# Fitting a helical minibinder to a FlgN family protein

Our starting design was an 83-residue minibinder whose two helices lay against the helices of its target, a FlgN family protein from Caldalkalibacillus.

The target sequence: METHRELLQRLYAETCRIREQLARVHEDMNRNDPAVVEQLQAAVEARGHTIAKLQNLQQEGSLAWTGEEKELLARLREWEPELNERLRSLYTAFARQLQKLNQGKQAAHKYQQPYAAIYTDGTYIDKRK

The starting binder: DEEEEKEEIKKEIKEKRKELEKLMEEIDKQFEEVMEKIKERGKKSGNEEAIEELKKLMFIFKAAFIVLLFLYEDAEMIASLFS

Folding the sequences together gives this model.
């Protein structure tokens, strides 16, 4: 049976790992090793399990954070927008490359036109929030 | 009050997830269109290599999109732990 402190420490370590792995993903789709992206996906899925366990403890009323633990949570909270923005930037770059491929240009050299401007400038995914 | 607010957040995450999944379906269609265009080029040398490269790109794009979905949901869940 894992304590909430052990789960938080795991969450922190998993998040650091995701940050490192996400940094290795290139905006040029052709430069990415599929294994790097697969490992990132697995790391995010594993972290999801840790988050779920913490949420279960919260629902049971078992969570009471110490000052030190609140500092870890605050750091995690600051990092999450950074992870999301980086991945959204990667997704936008990938979408542009796919659009150039779809327009009949060669795969390696073609992305000169933006992926449909309304939804590739980040507006559609972020939406009107 | 707090329980009601958590249910609203869960509903928003579910709706956002469904919207993102529809976007992935459109991306799948674009990949299929590119694949068909390469096959329509016919006997050109390198078509099989281009197809394999496109499959690699499809995998990378789909995996990145799945990570985006998870990170979006995770950010909301982590924020809820703070309070």
């Amino acid at each position: 049976m894992e304590t909430h402190r052990e789960l938080l420490q795991r969450l922190y370590a998993e998040t650091c790992r995701i940050r490192e792995q996400l940094a290795r993903v290139h905006e040029d789709m052709n430069r990415n090793d599929p294994a790097v992206v697969e490992q990132l996906q697995a790391a995010v899925e594993a972290r999801g399990h840790t988050i779920a366990k913490l949420q279960n403890l919260q629902q049971e009323g078992s969570l009471a954070w110490t000052g030190e633990e609140k500092e870890l949570l605050a750091r995690l909270r600051e990092w999450e927008p950074e992870l999301n923005e980086r991945l959204r930037s990667l997704y936008t770059a990938f979408a542009r490359q796919l659009q150039k491929l779809n327009q009949g240009k060669q795969a390696a050299h073609k992305y000169q036109q933006p992926y449909a401007a309304i939804y590739t400038d980040g507006t559609y995914i972020d939406k009107r929030k | 009050d707090e329980e009601e607010e958590k249910e609203e957040i869960k509903k928003e995450i579910k709706e956002k997830r469904k919207e993102l999944e529809k976007l992935m379906e459109e991306i799948d269609k674009q990949f299929e269109e590119v694949m068909e265009k390469i096959k329509e080029r016919g006997k050109k040398s390198g078509n099989e290599e281009a197809i394999e490269e496109l499959k690699k790109l499809m995998f990378i794009f789909k995996a990145a999109f799945i990570v985006l979905l998870f990170l979006y949901e995770d950010a909301e869940m982590i924020a809820s732990l703070f309070s």

The binder's second helix made most of the contacts, from Ile60 and Phe61 against target Phe94, through Leu71 against target Val44, to Leu81 and Phe82 against target Leu73. Its first helix touched the target around Leu98 and Asn102. All structures and outcomes here were computed rather than measured, so any effect on binding is at best a plausible prediction.

## 1. E33N

The substitution E33N left the score essentially unchanged. Binder Glu33 had hydrogen-bonded to target Asn102, whereas asparagine simply rested against it in a shifted pose. That bond was apparently dispensable, and the starting sequence remained the working design.

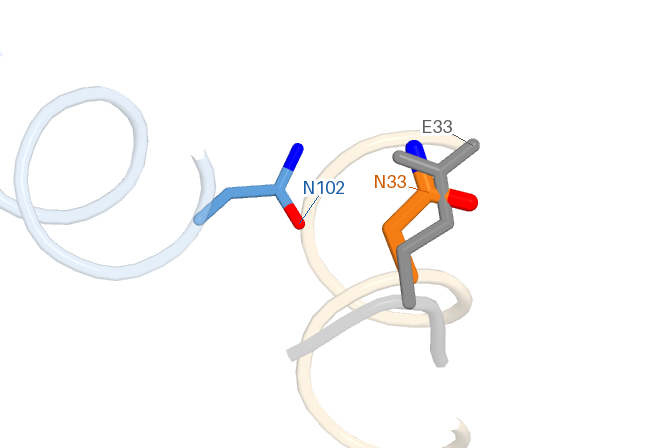
E33N beside target Asn102, with the old side chain gray, the new one orange and target residues blue. In every panel, a dashed line is a polar contact in that particular model; the text goes by what most predictions agree on, which may be fewer bonds.

## 2. F61M

The F61M mutant scored about level with the working design and was not kept. Although the pose moved, methionine touched the same target residues as phenylalanine: Met29, Tyr91, Phe94 and Ala95. A flexible hydrophobic chain could seemingly stand in for the ring.

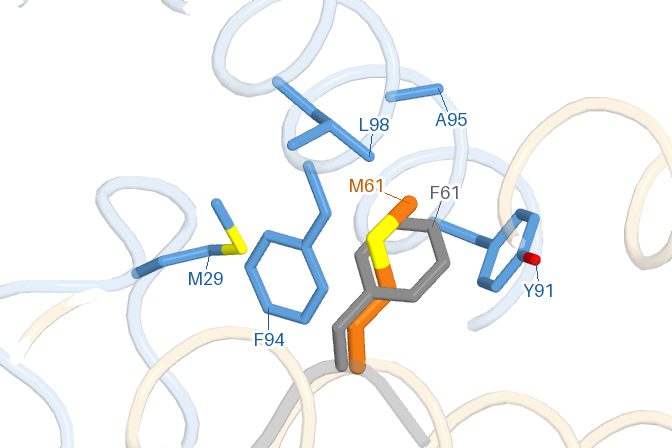
F61M among target Met29, Tyr91, Phe94, Ala95 and Leu98.

## 3. I27V and M77K

Together, I27V and M77K were superior by the score, and both entered the working design. Binder Ile27 had only grazed target Tyr91 and Leu98; in the new pose, valine settled against Tyr91. Binder Lys77 kept methionine's contacts with target Ile51 and Gln55, plausibly through its long hydrocarbon stem. We cannot credit either substitution alone.

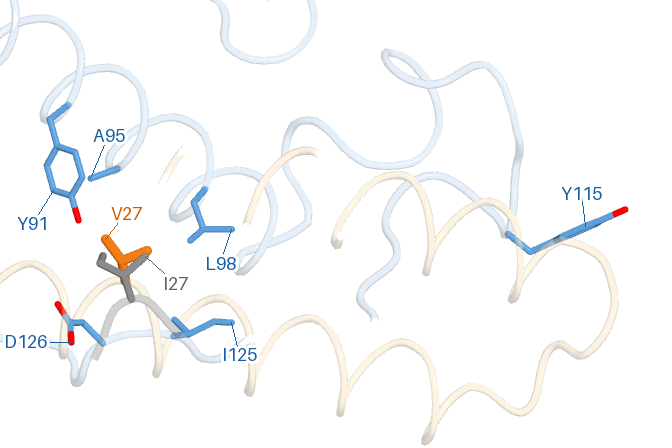
I27V with nearby target residues, including Tyr91, Ala95 and Leu98.

## 4. D74N

D74N made no appreciable difference to the score and was set aside. Binder Asp74 had formed a salt bridge with target Arg47 and leaned on Ile51. Asparagine kept only the Ile51 contact, suggesting that the charge mattered little.

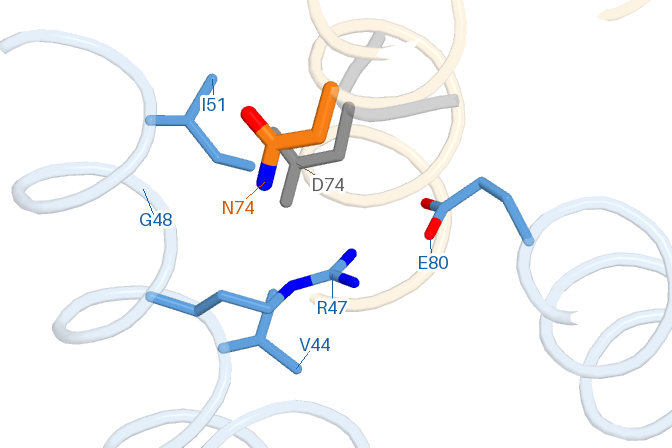
D74N near target Val44, Arg47, Gly48, Ile51 and Glu80.

## 5. E25A and F31M

The mutant carrying E25A and F31M was inferior by the score. Binder position 25 had no lasting target contact in either form, and Met31 touched target Leu98 as phenylalanine had. The contacts did not explain the decline.

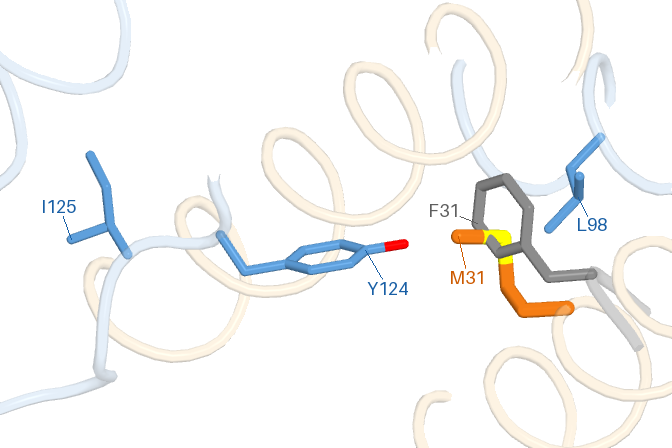
F31M beside target Leu98, Tyr124 and Ile125.

## 6. A63V

A63V proved superior by the score and joined the working design. Binder Ala63 had touched target Val37, and valine reached Gln41 as well. Its extra methyl groups probably filled spare room along that target helix, outweighing the lost contact between binder Val27 and target Tyr91.

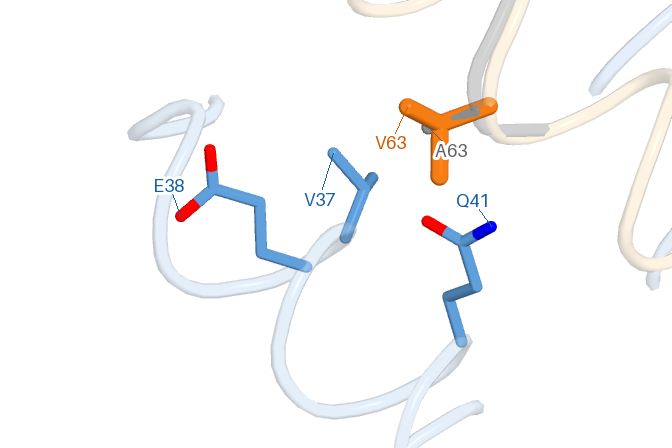
A63V facing target Val37, Glu38 and Gln41.

## 7. D74Y

With D74Y, the design was far inferior by the score. Aspartate's contacts with target Arg47 and Ile51 gave way to tyrosine lying against target Glu80, and the binder shifted, shedding first-helix contacts. Since asparagine had given up the salt bridge harmlessly, the ring's bulk was the likelier problem.

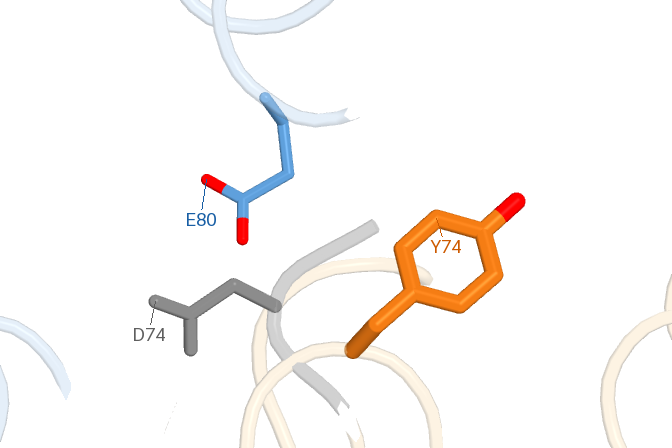
D74Y near target Glu80, with the old binder overlaid on the new pose.

## 8. Q30M and L81K

Pairing Q30M with L81K gave a mutant far inferior by the score. Binder Met30 retained target Leu98 and added Asn102. Binder Leu81 had nestled against target Leu54 and Leu73, with a backbone hydrogen bond to Trp65; in the altered pose, lysine made only a backbone bond to target Gln58. A charge probably suited that hydrophobic patch poorly, though neither substitution was tested alone.

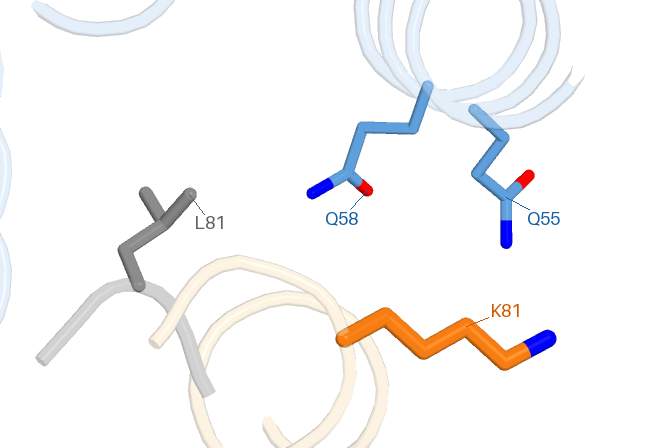
L81K near target Gln55 and Gln58, with the old binder overlaid on the new pose.

## 9. L20V

L20V was superior by the score and was carried forward. Like leucine, valine touched target Tyr91, but the pose changed, and binder Val20 and Met24 both gained backbone hydrogen bonds to that tyrosine. Binder Val27 now met target Leu98 and Gln99, while binder Gln30 and Phe31 left Leu98. The shorter side chain may have let the first helix settle closer to Tyr91.

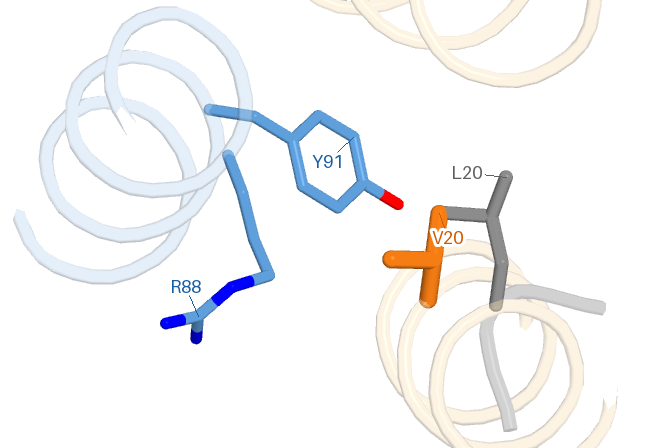
L20V beside target Arg88 and Tyr91.

## 10. R41M and F59Y

By the score, R41M with F59Y was inferior to the working design. Binder position 41 lost a glancing contact with target His109, while Tyr59 kept phenylalanine's packing against target Pro34 and Glu38 and added a hydrogen bond to Glu38. That gain perhaps failed to offset the loss of both backbone bonds to target Tyr91.

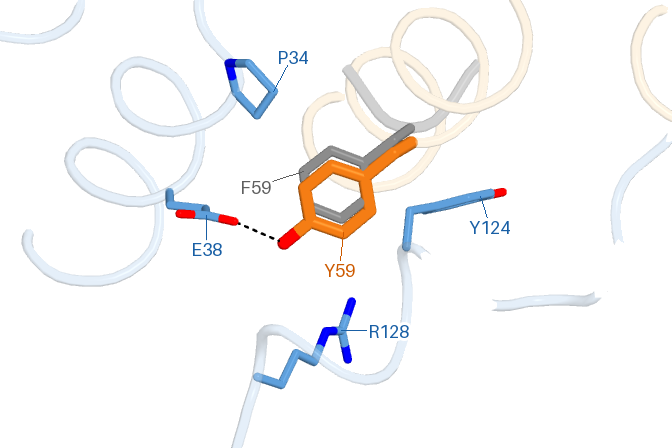
F59Y with target Pro34, Glu38, Tyr124 and Arg128.

## 11. Y72L

The Y72L mutant came out far inferior by the score. Leucine preserved tyrosine's contact with target Asn84 and even added a backbone hydrogen bond, so the local contacts offered no explanation. The cost may have arisen elsewhere, as binder Lys16 lost its salt bridge to target Glu85 and binder Val20 left target Tyr91.

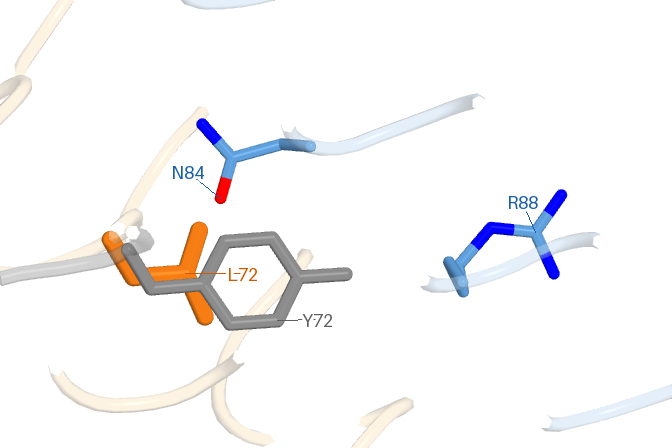
Y72L beside target Asn84 and Arg88.

## 12. V34R

V34R was far inferior by the score. Binder Val34 had fitted against target Asn102, Lys105 and Gln106. Arginine kept only Asn102 of these, reaching instead to target Leu101 and hydrogen-bonding to its backbone. The long, charged chain possibly unsettled the first helix, whose Val20 again left target Tyr91.

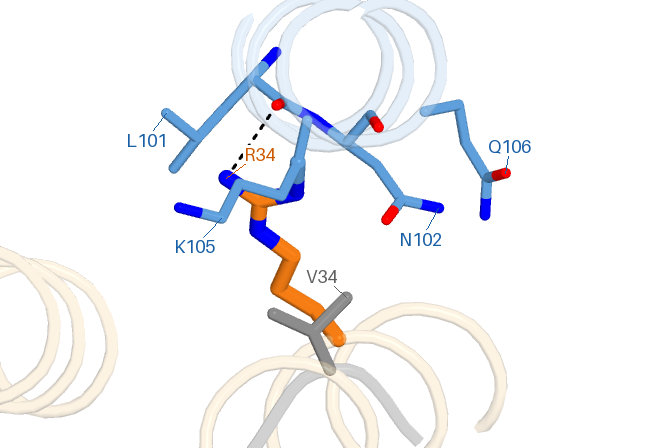
V34R among target Leu101, Asn102, Lys105 and Gln106.

## 13. F70K

Introducing F70K made the design far inferior by the score. Binder Phe70 had covered target Val44 and Glu45. Lysine, in a shifted pose, touched only Val44 and formed no salt bridge with the glutamate. A broad packing surface seemed more useful here than a complementary charge.

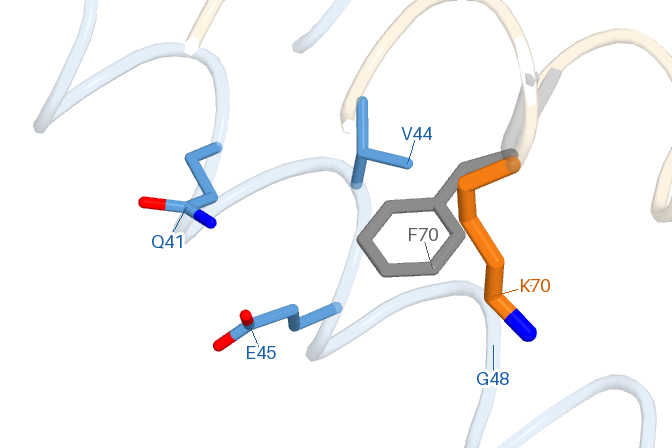
F70K facing target Gln41, Val44, Glu45 and Gly48.

## 14. K16E and A75W

K16E and A75W together were inferior by the score. Reversing the charge at binder position 16 moved its salt bridge from target Glu85 to Arg88. Binder Ala75 had merely brushed target Glu80 and Asn84, whereas tryptophan pressed against both and against Pro81. The binder shifted and lost its backbone bonds to target Tyr91, which either substitution could have caused.

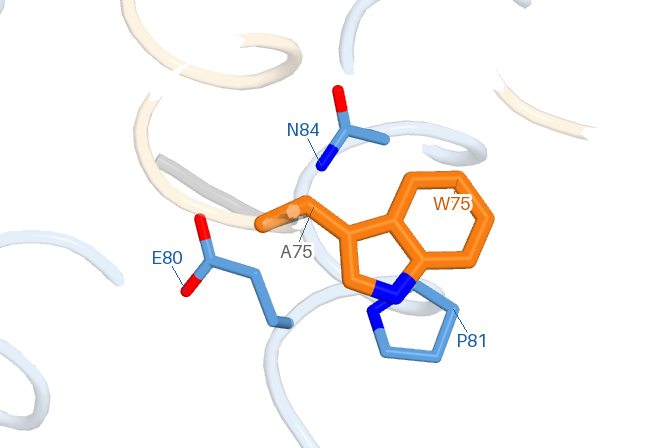
A75W beside target Glu80, Pro81 and Asn84.

## 15. A75N and F82Q

The combination of A75N and F82Q was far inferior by the score. Binder Asn75 exchanged alanine's faint contacts for a hydrogen bond to target Arg47. Binder Phe82 had lain across target Leu73, Ala74 and Arg77; glutamine hydrogen-bonded to Arg77 and the Leu73 backbone but packed only against Leu73. The new polar bonds were perhaps poor compensation for the ring's lost packing.

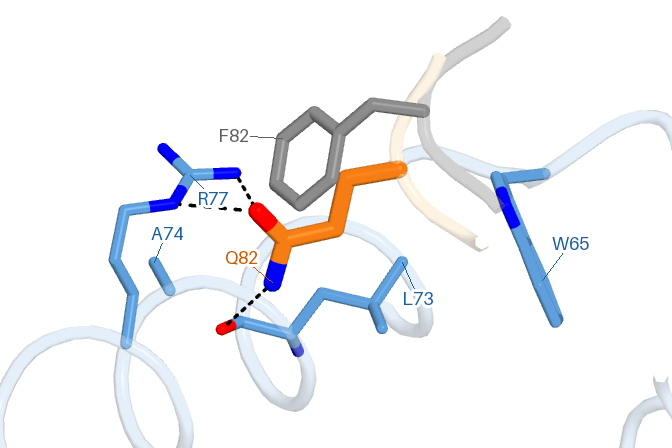
F82Q among target Trp65, Leu73, Ala74 and Arg77.

## 16. L71V

By the score, L71V was far inferior. Binder Leu71 had spanned target Val44, Leu83 and Leu87, but valine missed Leu83 and the pose moved. The same shortening that helped at binder position 20 probably left this hydrophobic site underfilled.

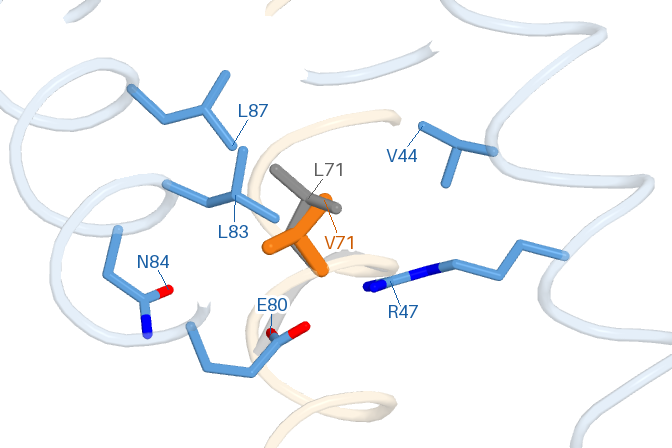
L71V with surrounding target residues, including Val44, Leu83 and Leu87.

## 17. E49K and A75W

The mutant with E49K and A75W was inferior by the score. Binder position 49 made no persistent target contact before or after. Tryptophan replaced alanine's light touch with packing against target Glu80 and Pro81, while the pose shifted and the backbone bonds to target Tyr91 disappeared. Both Trp75 mutants had thus declined, which pointed to excess bulk without isolating it.

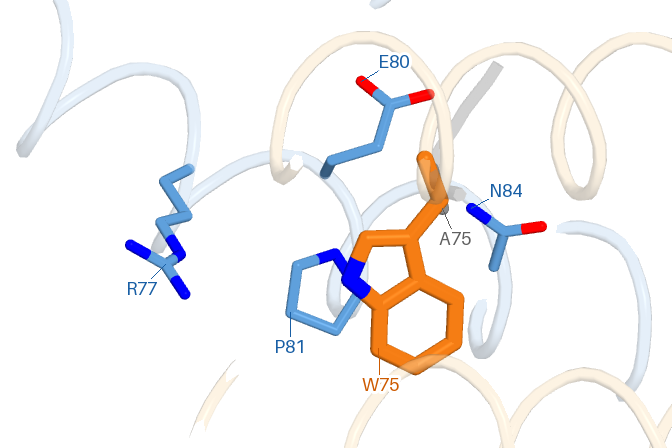
A75W near target Arg77, Glu80, Pro81 and Asn84.

## What this target wanted from a binder

The best design was the mutant from trial 9, carrying L20V, I27V, A63V and M77K. It was far superior to the start by the score, and its interface was predicted with confidence.

Its sequence: DEEEEKEEIKKEIKEKRKEVEKLMEEVDKQFEEVMEKIKERGKKSGNEEAIEELKKLMFIFKVAFIVLLFLYEDAEKIASLFS

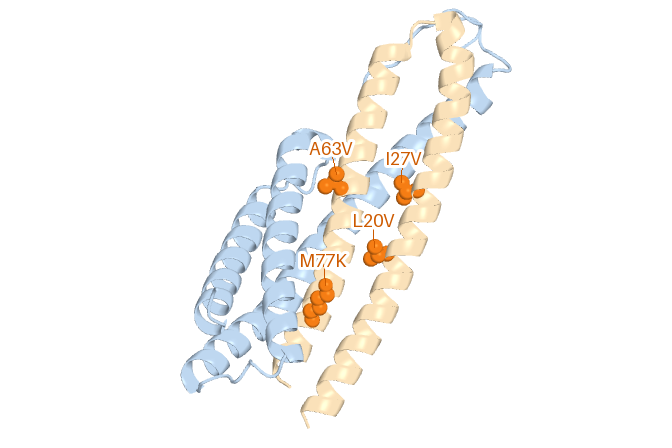
The final complex, with the target pale blue, the binder pale orange and the side chains changed from the start as orange spheres.

The predictions favored a continuous hydrophobic face on the binder's second helix. That meant a ring at position 70 over target Val44, leucine's full reach at 71 toward target Leu83, and tyrosine over leucine at 72. Valine was preferred to alanine at binder position 63, while 61 accepted phenylalanine or methionine. Binder Ile60, Val67, Leu68 and Ile78 also lined this face but were never varied. Paired substitutions suggested keeping binder Leu81 and Phe82 hydrophobic against target Leu73, and binder position 75 small. Position 74 tolerated either aspartate or asparagine.

On the first helix, the predictions favored compact valines: Val20 against target Tyr91, Val34 against target Asn102, and possibly Val27, which arrived together with Lys77. The backbone bond from binder Val20 to target Tyr91 vanished in every subsequent mutant, making it a useful sign of the preferred pose, though not a proven cause.

They disfavored a bulky ring at binder position 74 and long, positively charged chains at 34, 70 and probably 81. Above all, they favored preserving the packing along both helices over collecting new hydrogen bonds at its expense.